Student: What is the target, and where is its site?

Tutor: It is an antibiotic biosynthesis monooxygenase from Actinomycetes, possibly just one domain of it. The site lies mainly toward the end of the chain, where a helical stretch leads through a loop into a strand.

Student: Here is the target sequence: MYVCVNRIRVIGSTEEYERVYREGSDFMATLPGHVRHKLLRSQREPAVYFSVAEWTDAESYRRMCEVPKVREIFDQVSDIIELENHECLIAYQGE

And here is the starting minibinder: SREALEKFKAELKERAKKFIAGDFTEEDKKELAEFVKKNYESFSPEEREETVKVLKRRFVLMPDLLAYLLKAIQ

Folding the sequences together gives this model.
Amino acid sequence: MYVCVNRIRVIGSTEEYERVYREGSDFMATLPGHVRHKLLRSQREPAVYFSVAEWTDAESYRRMCEVPKVREIFDQVSDIIELENHECLIAYQGE
Amino acid sequence: SREALEKFKAELKERAKKFIAGDFTEEDKKELAEFVKKNYESFSPEEREETVKVLKRRFVLMPDLLAYLLKAIQ
Repeated sequence: MYVCVNRIRVIGSTEEYERVYREGSDFMATLPGHVRHKLLRSQREPAVYFSVAEWTDAESYRRMCEVPKVREIFDQVSDIIELENHECLIAYQGE
Repeated sequence: SREALEKFKAELKERAKKFIAGDFTEEDKKELAEFVKKNYESFSPEEREETVKVLKRRFVLMPDLLAYLLKAIQ
């Protein structure tokens, strides 16, 4: 399980960011190796989000990154966000 | 300058379109790297830091290209 965690600070329209995120997440869900996506709104920092995306493995994540449509969707918001990207493996998963 | 940095960001966005489409050659990568390096070298330390942030967010889904560009400005 390969997990991509992004901290996103939106410096433009949060409504536009959320719309684009939904479009991107819906498309990524059709790709091989997608498991799930969540977009979390921070309750302590205004206009800050956390994206948690699970892929079956690093290869499926890398293949997703190479899909032109994925790049095109997220390019719509590249100018209105600040991003910290973290690619992770699961060290522990409880219930 | 702020004006020069904003012009750089706008042109970078335009040039990135062919890379987003996945239709680029090694010469295209070289031309992009030279464009980035030329601007980076003309920028103040503060503007250089912003340039790195811009590259990282614009090319986050193109890690090999990002690495290539970051190496060019070392």

What is our evidence?

Tutor: Every structure and outcome here is a computed prediction, with no binding measurements behind it. Each candidate is compared with the baseline, the best design so far.

Student: The first candidate has alanine in place of both Phe19, in the binder's first helix, and Arg58, in its third. How does it fare?

Tutor: It ranks lower. Neither it nor the starting design has a reliable placement on the target, so contacts cannot explain why. An aromatic ring and a positive charge go together, and either loss could matter.

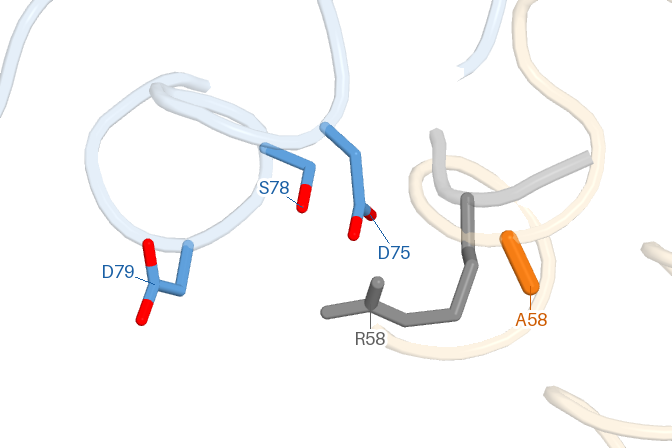
Alanine in place of binder Arg58 near target Asp75, Ser78 and Asp79, with the old side chain gray, the new one orange and target residues blue. In every panel, a dashed line is a polar contact in that particular model; only those that persist from model to model count as bonds in the text.

Student: What about glutamine in place of Leu61, in the loop after the third helix?

Tutor: That ranks lower, and the binder's position remains uncertain. Glutamine is polar where leucine is oily, so this spot may prefer a hydrophobic side chain.

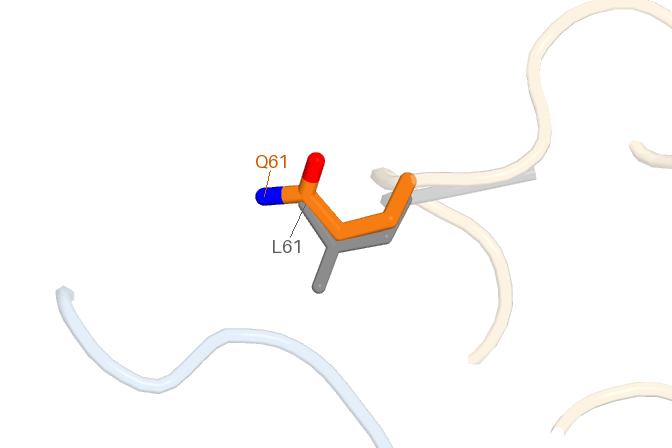
Glutamine in place of binder Leu61, with the old binder overlaid on the new pose and no target residue near enough to draw.

Student: And arginine in place of Lys13, in the first helix, with alanine in place of Leu61?

Tutor: The pair ranks lower, again with no dependable pose. Arginine keeps the positive charge, while alanine removes most of leucine's bulk, but their effects cannot be separated.

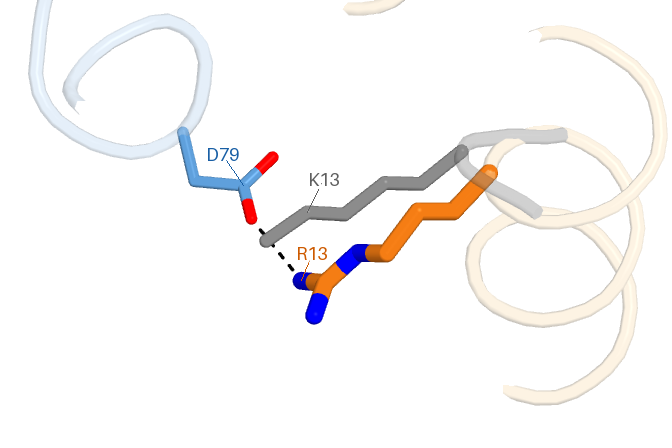
Arginine in place of binder Lys13, shown with target Asp79.

Student: Suppose we put glutamine in place of Leu61 and alanine in place of its loop neighbor Met62?

Tutor: This candidate also ranks lower. Both mutations strip hydrophobic surface from the loop, and the docking stays unresolved. Glutamine already fares poorly alone, so we learn little about the alanine.

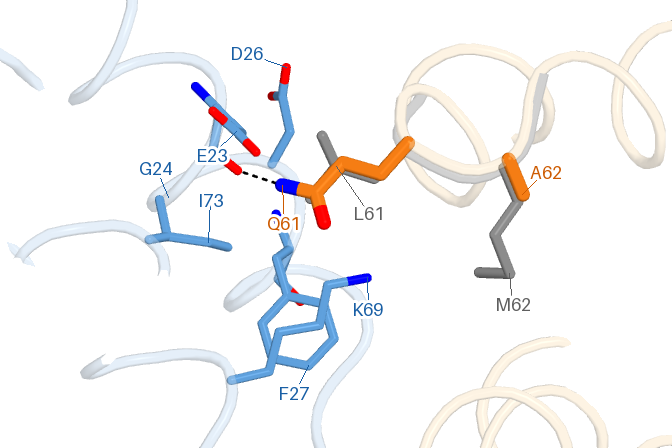
Glutamine and alanine in place of binder Leu61 and Met62, with the old binder overlaid on the new pose, near target Glu23, Gly24, Asp26, Phe27, Lys69 and Ile73.

Student: How about leucine in place of Met62, by itself?

Tutor: It ranks higher and becomes the baseline. The binder now takes a definite pose, with Leu62 resting against target Arg71. Arginine's charged tip sits on a hydrocarbon stem, and leucine, less flexible than methionine, may give that stem a steadier partner.

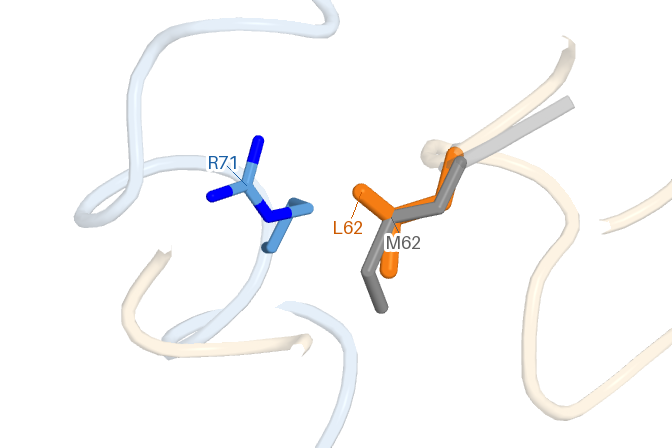
Leucine in place of binder Met62, shown with target Arg71.

Student: Next is arginine in place of Lys56, in the third helix, with methionine in place of Leu61.

Tutor: The result ranks lower. In the baseline, Lys56 only grazes target Leu83, whereas Leu61 nestles among target Met64, Val70, Arg71 and Phe74. With both changed, the pose becomes uncertain. Leucine's branched shape may suit that largely hydrophobic patch, though the arginine could also be responsible.

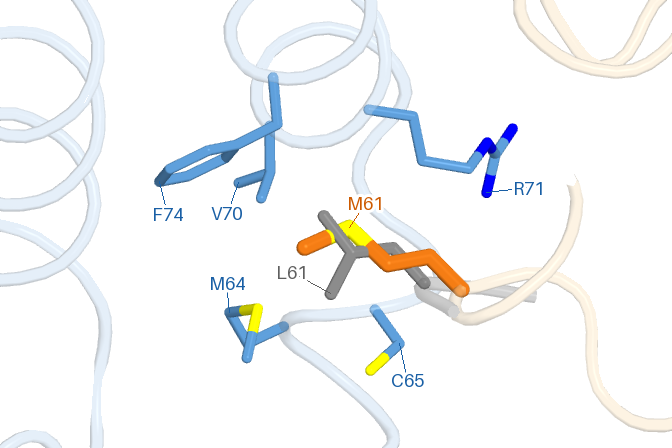
Methionine in place of binder Leu61, shown with target Met64, Cys65, Val70, Arg71 and Phe74.

Student: What does tryptophan in place of Ile20, in the first helix, do?

Tutor: It ranks far lower. Ile20 lies against target Arg71, Glu72 and Asp75, and makes a backbone hydrogen bond to Arg71. With tryptophan, no clear pose survives. Its large double ring probably cannot fit where the two proteins approach so closely.

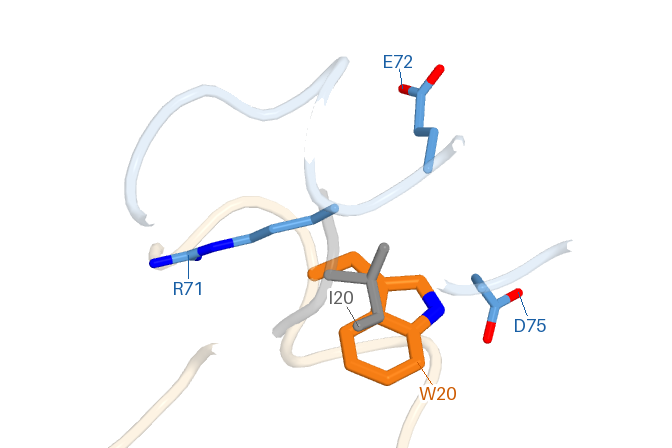
Tryptophan in place of binder Ile20, shown with target Arg71, Glu72 and Asp75.

Student: And asparagine in place of Thr25, in the loop after the first helix, with methionine in place of Leu62?

Tutor: Together they rank lower, and the placement is again doubtful. Thr25 has no lasting contact with the target, while Leu62 leans on target Arg71. Restoring methionine undoes the earlier gain, making it the likelier cause, although asparagine is not tested alone.

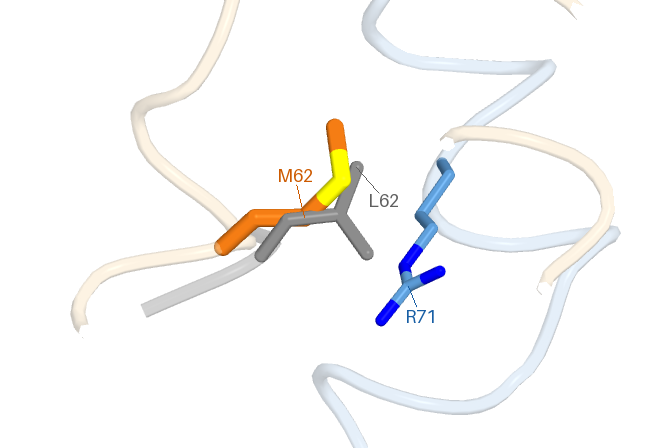
Methionine in place of binder Leu62, shown with target Arg71.

Student: What about valine in place of Phe19 and isoleucine in place of Leu62?

Tutor: That combination ranks far lower. Phe19 brushes target Arg71 and Leu62 presses against it, but the new candidate has no trustworthy pose. Isoleucine branches nearer the backbone than leucine and may fit differently, while losing the phenylalanine ring could loosen the binder's own core. Either could contribute.

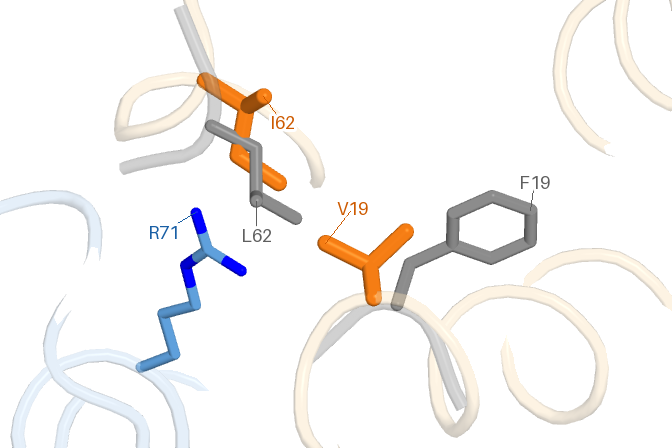
Isoleucine and valine in place of binder Leu62 and Phe19, shown with target Arg71.

Student: Now aspartate in place of Ala21, in the first helix?

Tutor: It ranks lower. Ala21 makes glancing contact with target Pro68, Arg71 and Glu72, and with aspartate the binder loses its defined position. A larger, negative side chain may be unwelcome so near that glutamate.

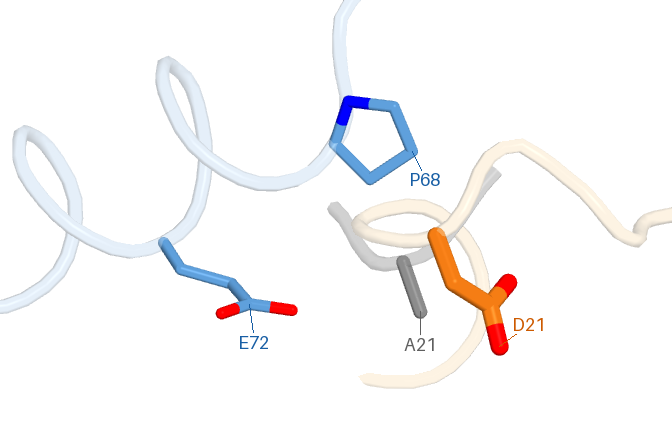
Aspartate in place of binder Ala21, shown with target Pro68 and Glu72.

Student: And alanine in place of Arg57, in the third helix?

Tutor: This one ranks far higher and is the new baseline. Arg57 hydrogen-bonds to the backbone of target Ser78, whereas Ala57 sits against target Ile81. A small methyl group probably lets the helix settle closer to that hydrophobic strand residue, which seems worth more than the long side chain's hydrogen bond.

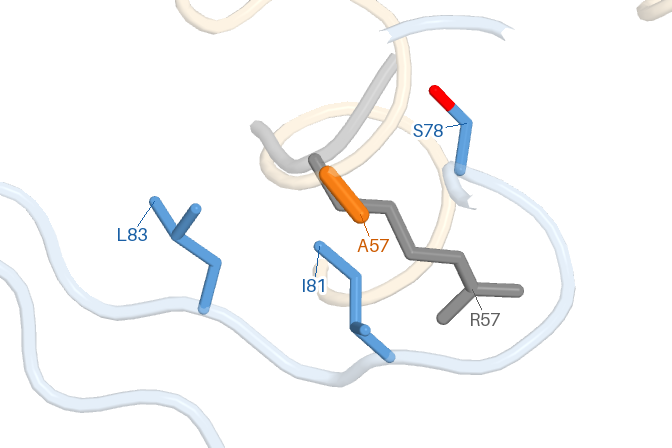
Alanine in place of binder Arg57, shown with target Ser78, Ile81 and Leu83.

Student: How does arginine in place of Lys53, in the same helix, compare?

Tutor: It ranks lower. Both side chains lie against target Glu82 and form a salt bridge with it, pairing opposite charges. The contacts therefore do not explain the difference.

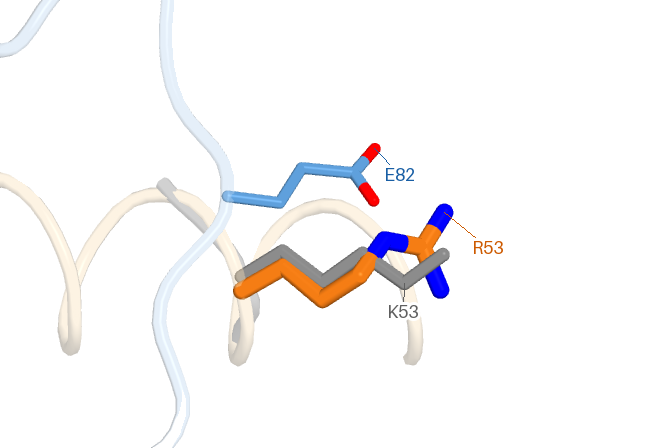
Arginine in place of binder Lys53, shown with target Glu82.

Student: What about methionine in place of Arg2, in the first helix, with phenylalanine in place of Val60, in the loop after the third?

Tutor: The pair ranks higher, and both mutations enter the baseline. Position 2 makes no persistent target contact either way. Val60 touches target Leu83 and Asn85, while Phe60 touches Leu83 and Phe74. The larger ring plausibly covers that hydrophobic surface better, but no candidate isolates its effect. Binder Glu50 also ends up near target Glu82, bringing negative charges together.

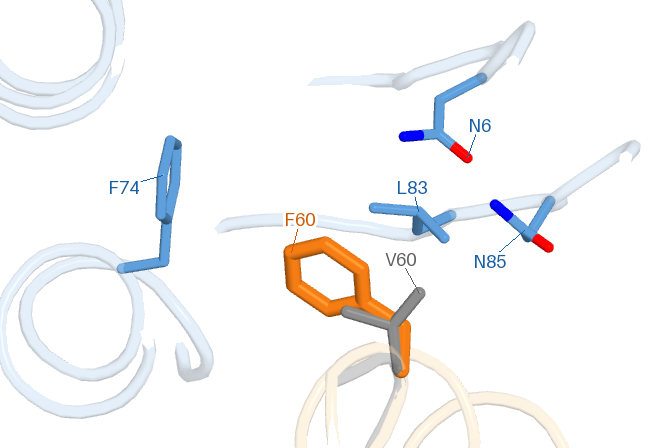
Phenylalanine in place of binder Val60, shown with target Asn6, Phe74, Leu83 and Asn85.

Student: And valine in place of Lys29, in the second helix?

Tutor: It ranks about the same, so the baseline stays. Neither side chain engages the target consistently, which may be why removing the charge matters so little.

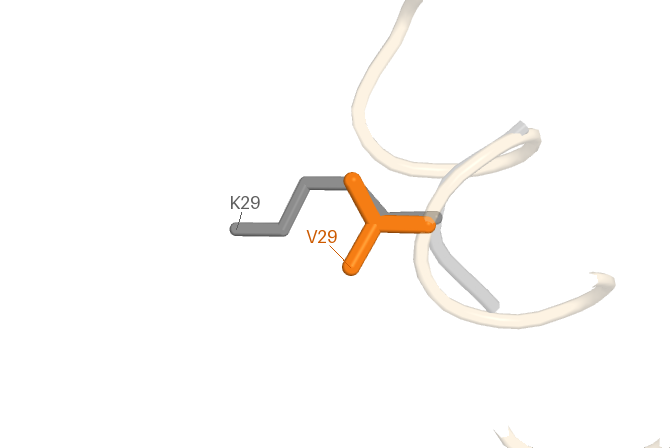
Valine in place of binder Lys29, with no target residue near enough to draw.

Student: What happens with glutamine in place of Glu27, also in the second helix?

Tutor: The ranking is essentially unchanged, and the mutation is not kept. Glutamine has a similar shape without the charge, and neither residue has a steady partner on the target.

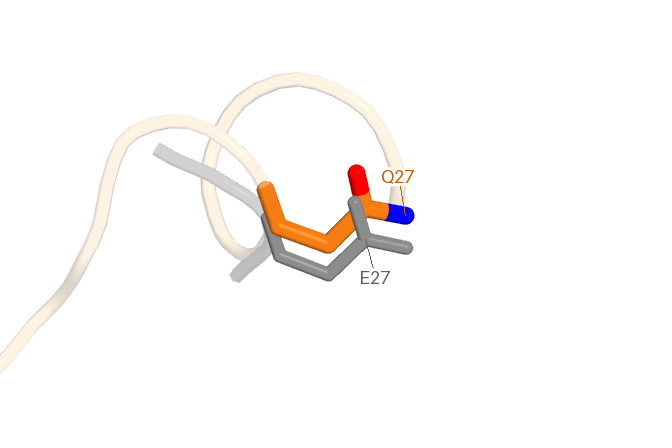
Glutamine in place of binder Glu27, with no target residue near enough to draw.

Student: What does arginine in place of Lys53 do on the present baseline?

Tutor: Here it ranks far lower. Arginine still touches target Glu82 but loses the salt bridge, and binder Lys13 no longer rests against target Asp79. Those losses may deepen the drop, yet arginine also ranks lower in the earlier candidate, where the bridge holds. Lysine's slimmer tip may simply fit better.

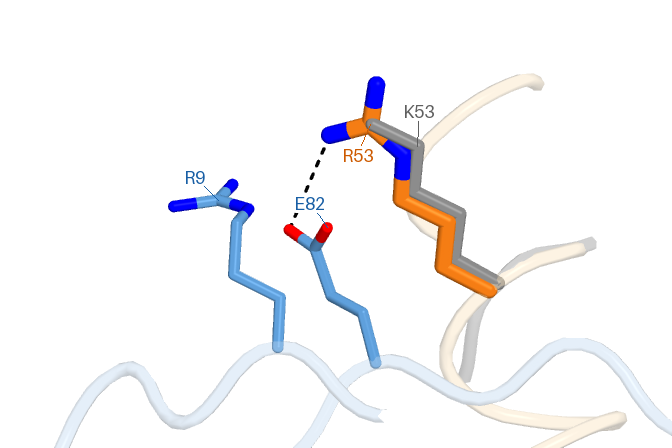
Arginine in place of binder Lys53, shown with target Arg9 and Glu82.

Student: And alanine in place of Glu50, in the third helix?

Tutor: That ranks about level with the baseline, so Glu50 stays. Alanine removes the negative charge near target Glu82 and makes no regular contact of its own. The apparent repulsion seems to cost little.

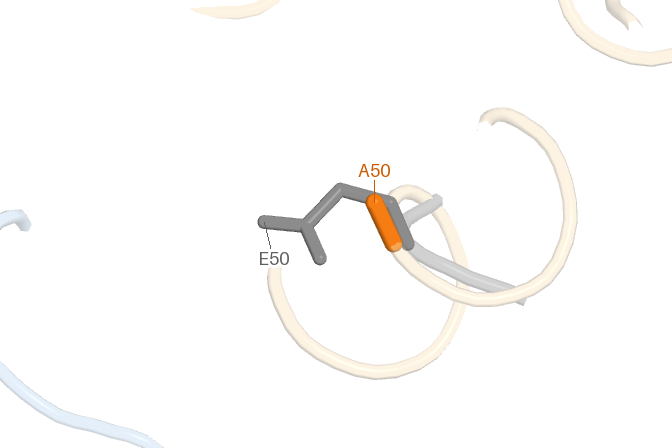
Alanine in place of binder Glu50, with no target residue near enough to draw.

Student: How about valine in place of Leu5, in the first helix?

Tutor: It ranks much the same and is not carried forward. Neither residue stays in touch with the target. Binder Lys13 again loses its packing against target Asp79, suggesting that this contact alone is not decisive.

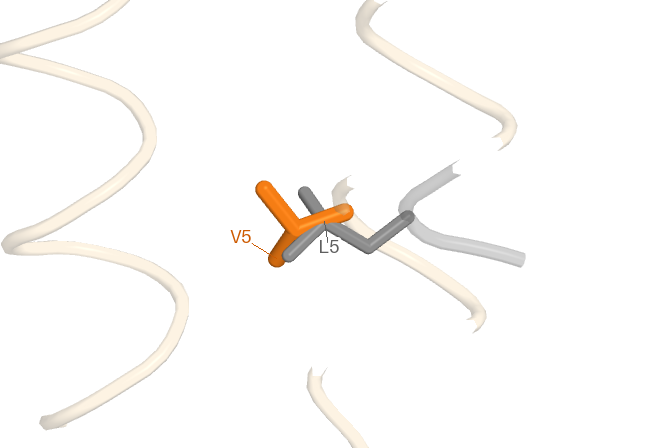
Valine in place of binder Leu5, with no target residue near enough to draw.

Student: Which design is best overall?

Tutor: The one with methionine in place of Arg2, alanine in place of Arg57, phenylalanine in place of Val60 and leucine in place of Met62. It ranks far higher than the start and has a confidently predicted interface.

Its sequence is: SMEALEKFKAELKERAKKFIAGDFTEEDKKELAEFVKKNYESFSPEEREETVKVLKARFFLLPDLLAYLLKAIQ

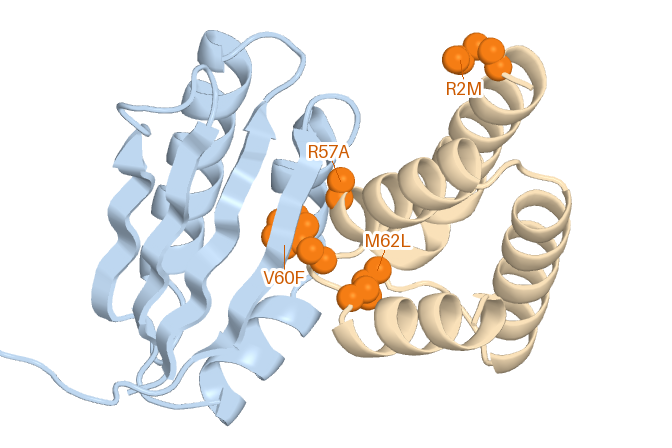
The whole final complex, with the target pale blue, the binder pale orange and side chains that differ from the start as orange spheres.

Student: So what does this target want from a binder?

Tutor: The predictions favor a hydrophobic loop at the center. Binder Leu61 meets target Met64, Val70, Arg71 and Phe74, Leu62 lies on target Arg71, and Phe60 covers target Phe74 and Leu83, though its benefit is seen only alongside Met2. Beside the loop, they favor a small residue at binder position 57, where alanine fits against target Ile81 and makes a backbone hydrogen bond to Ser78. Binder Ile20 supplies a close, moderately sized contact with target Arg71, Glu72 and Asp75.

Complementary charges surround this center. Binder Lys53 pairs with target Glu82, binder Lys13 with target Asp79, and binder Arg58 with target Asp75 and Asp79. In the fourth helix, binder Asp64 pairs with target Arg62, while binder Pro63 rests on target Arg62 and Cys65. Of these, only Lys53 is tested alone.

On the binder, the predictions argue against tryptophan at 20, aspartate at 21, arginine at 53 or 57, glutamine at 61 and methionine at 62. The substitutions tried at 5, 27, 29 and 50 make little difference, so the modelled interface chiefly favors well-fitted hydrophobic side chains bordered by matching charges.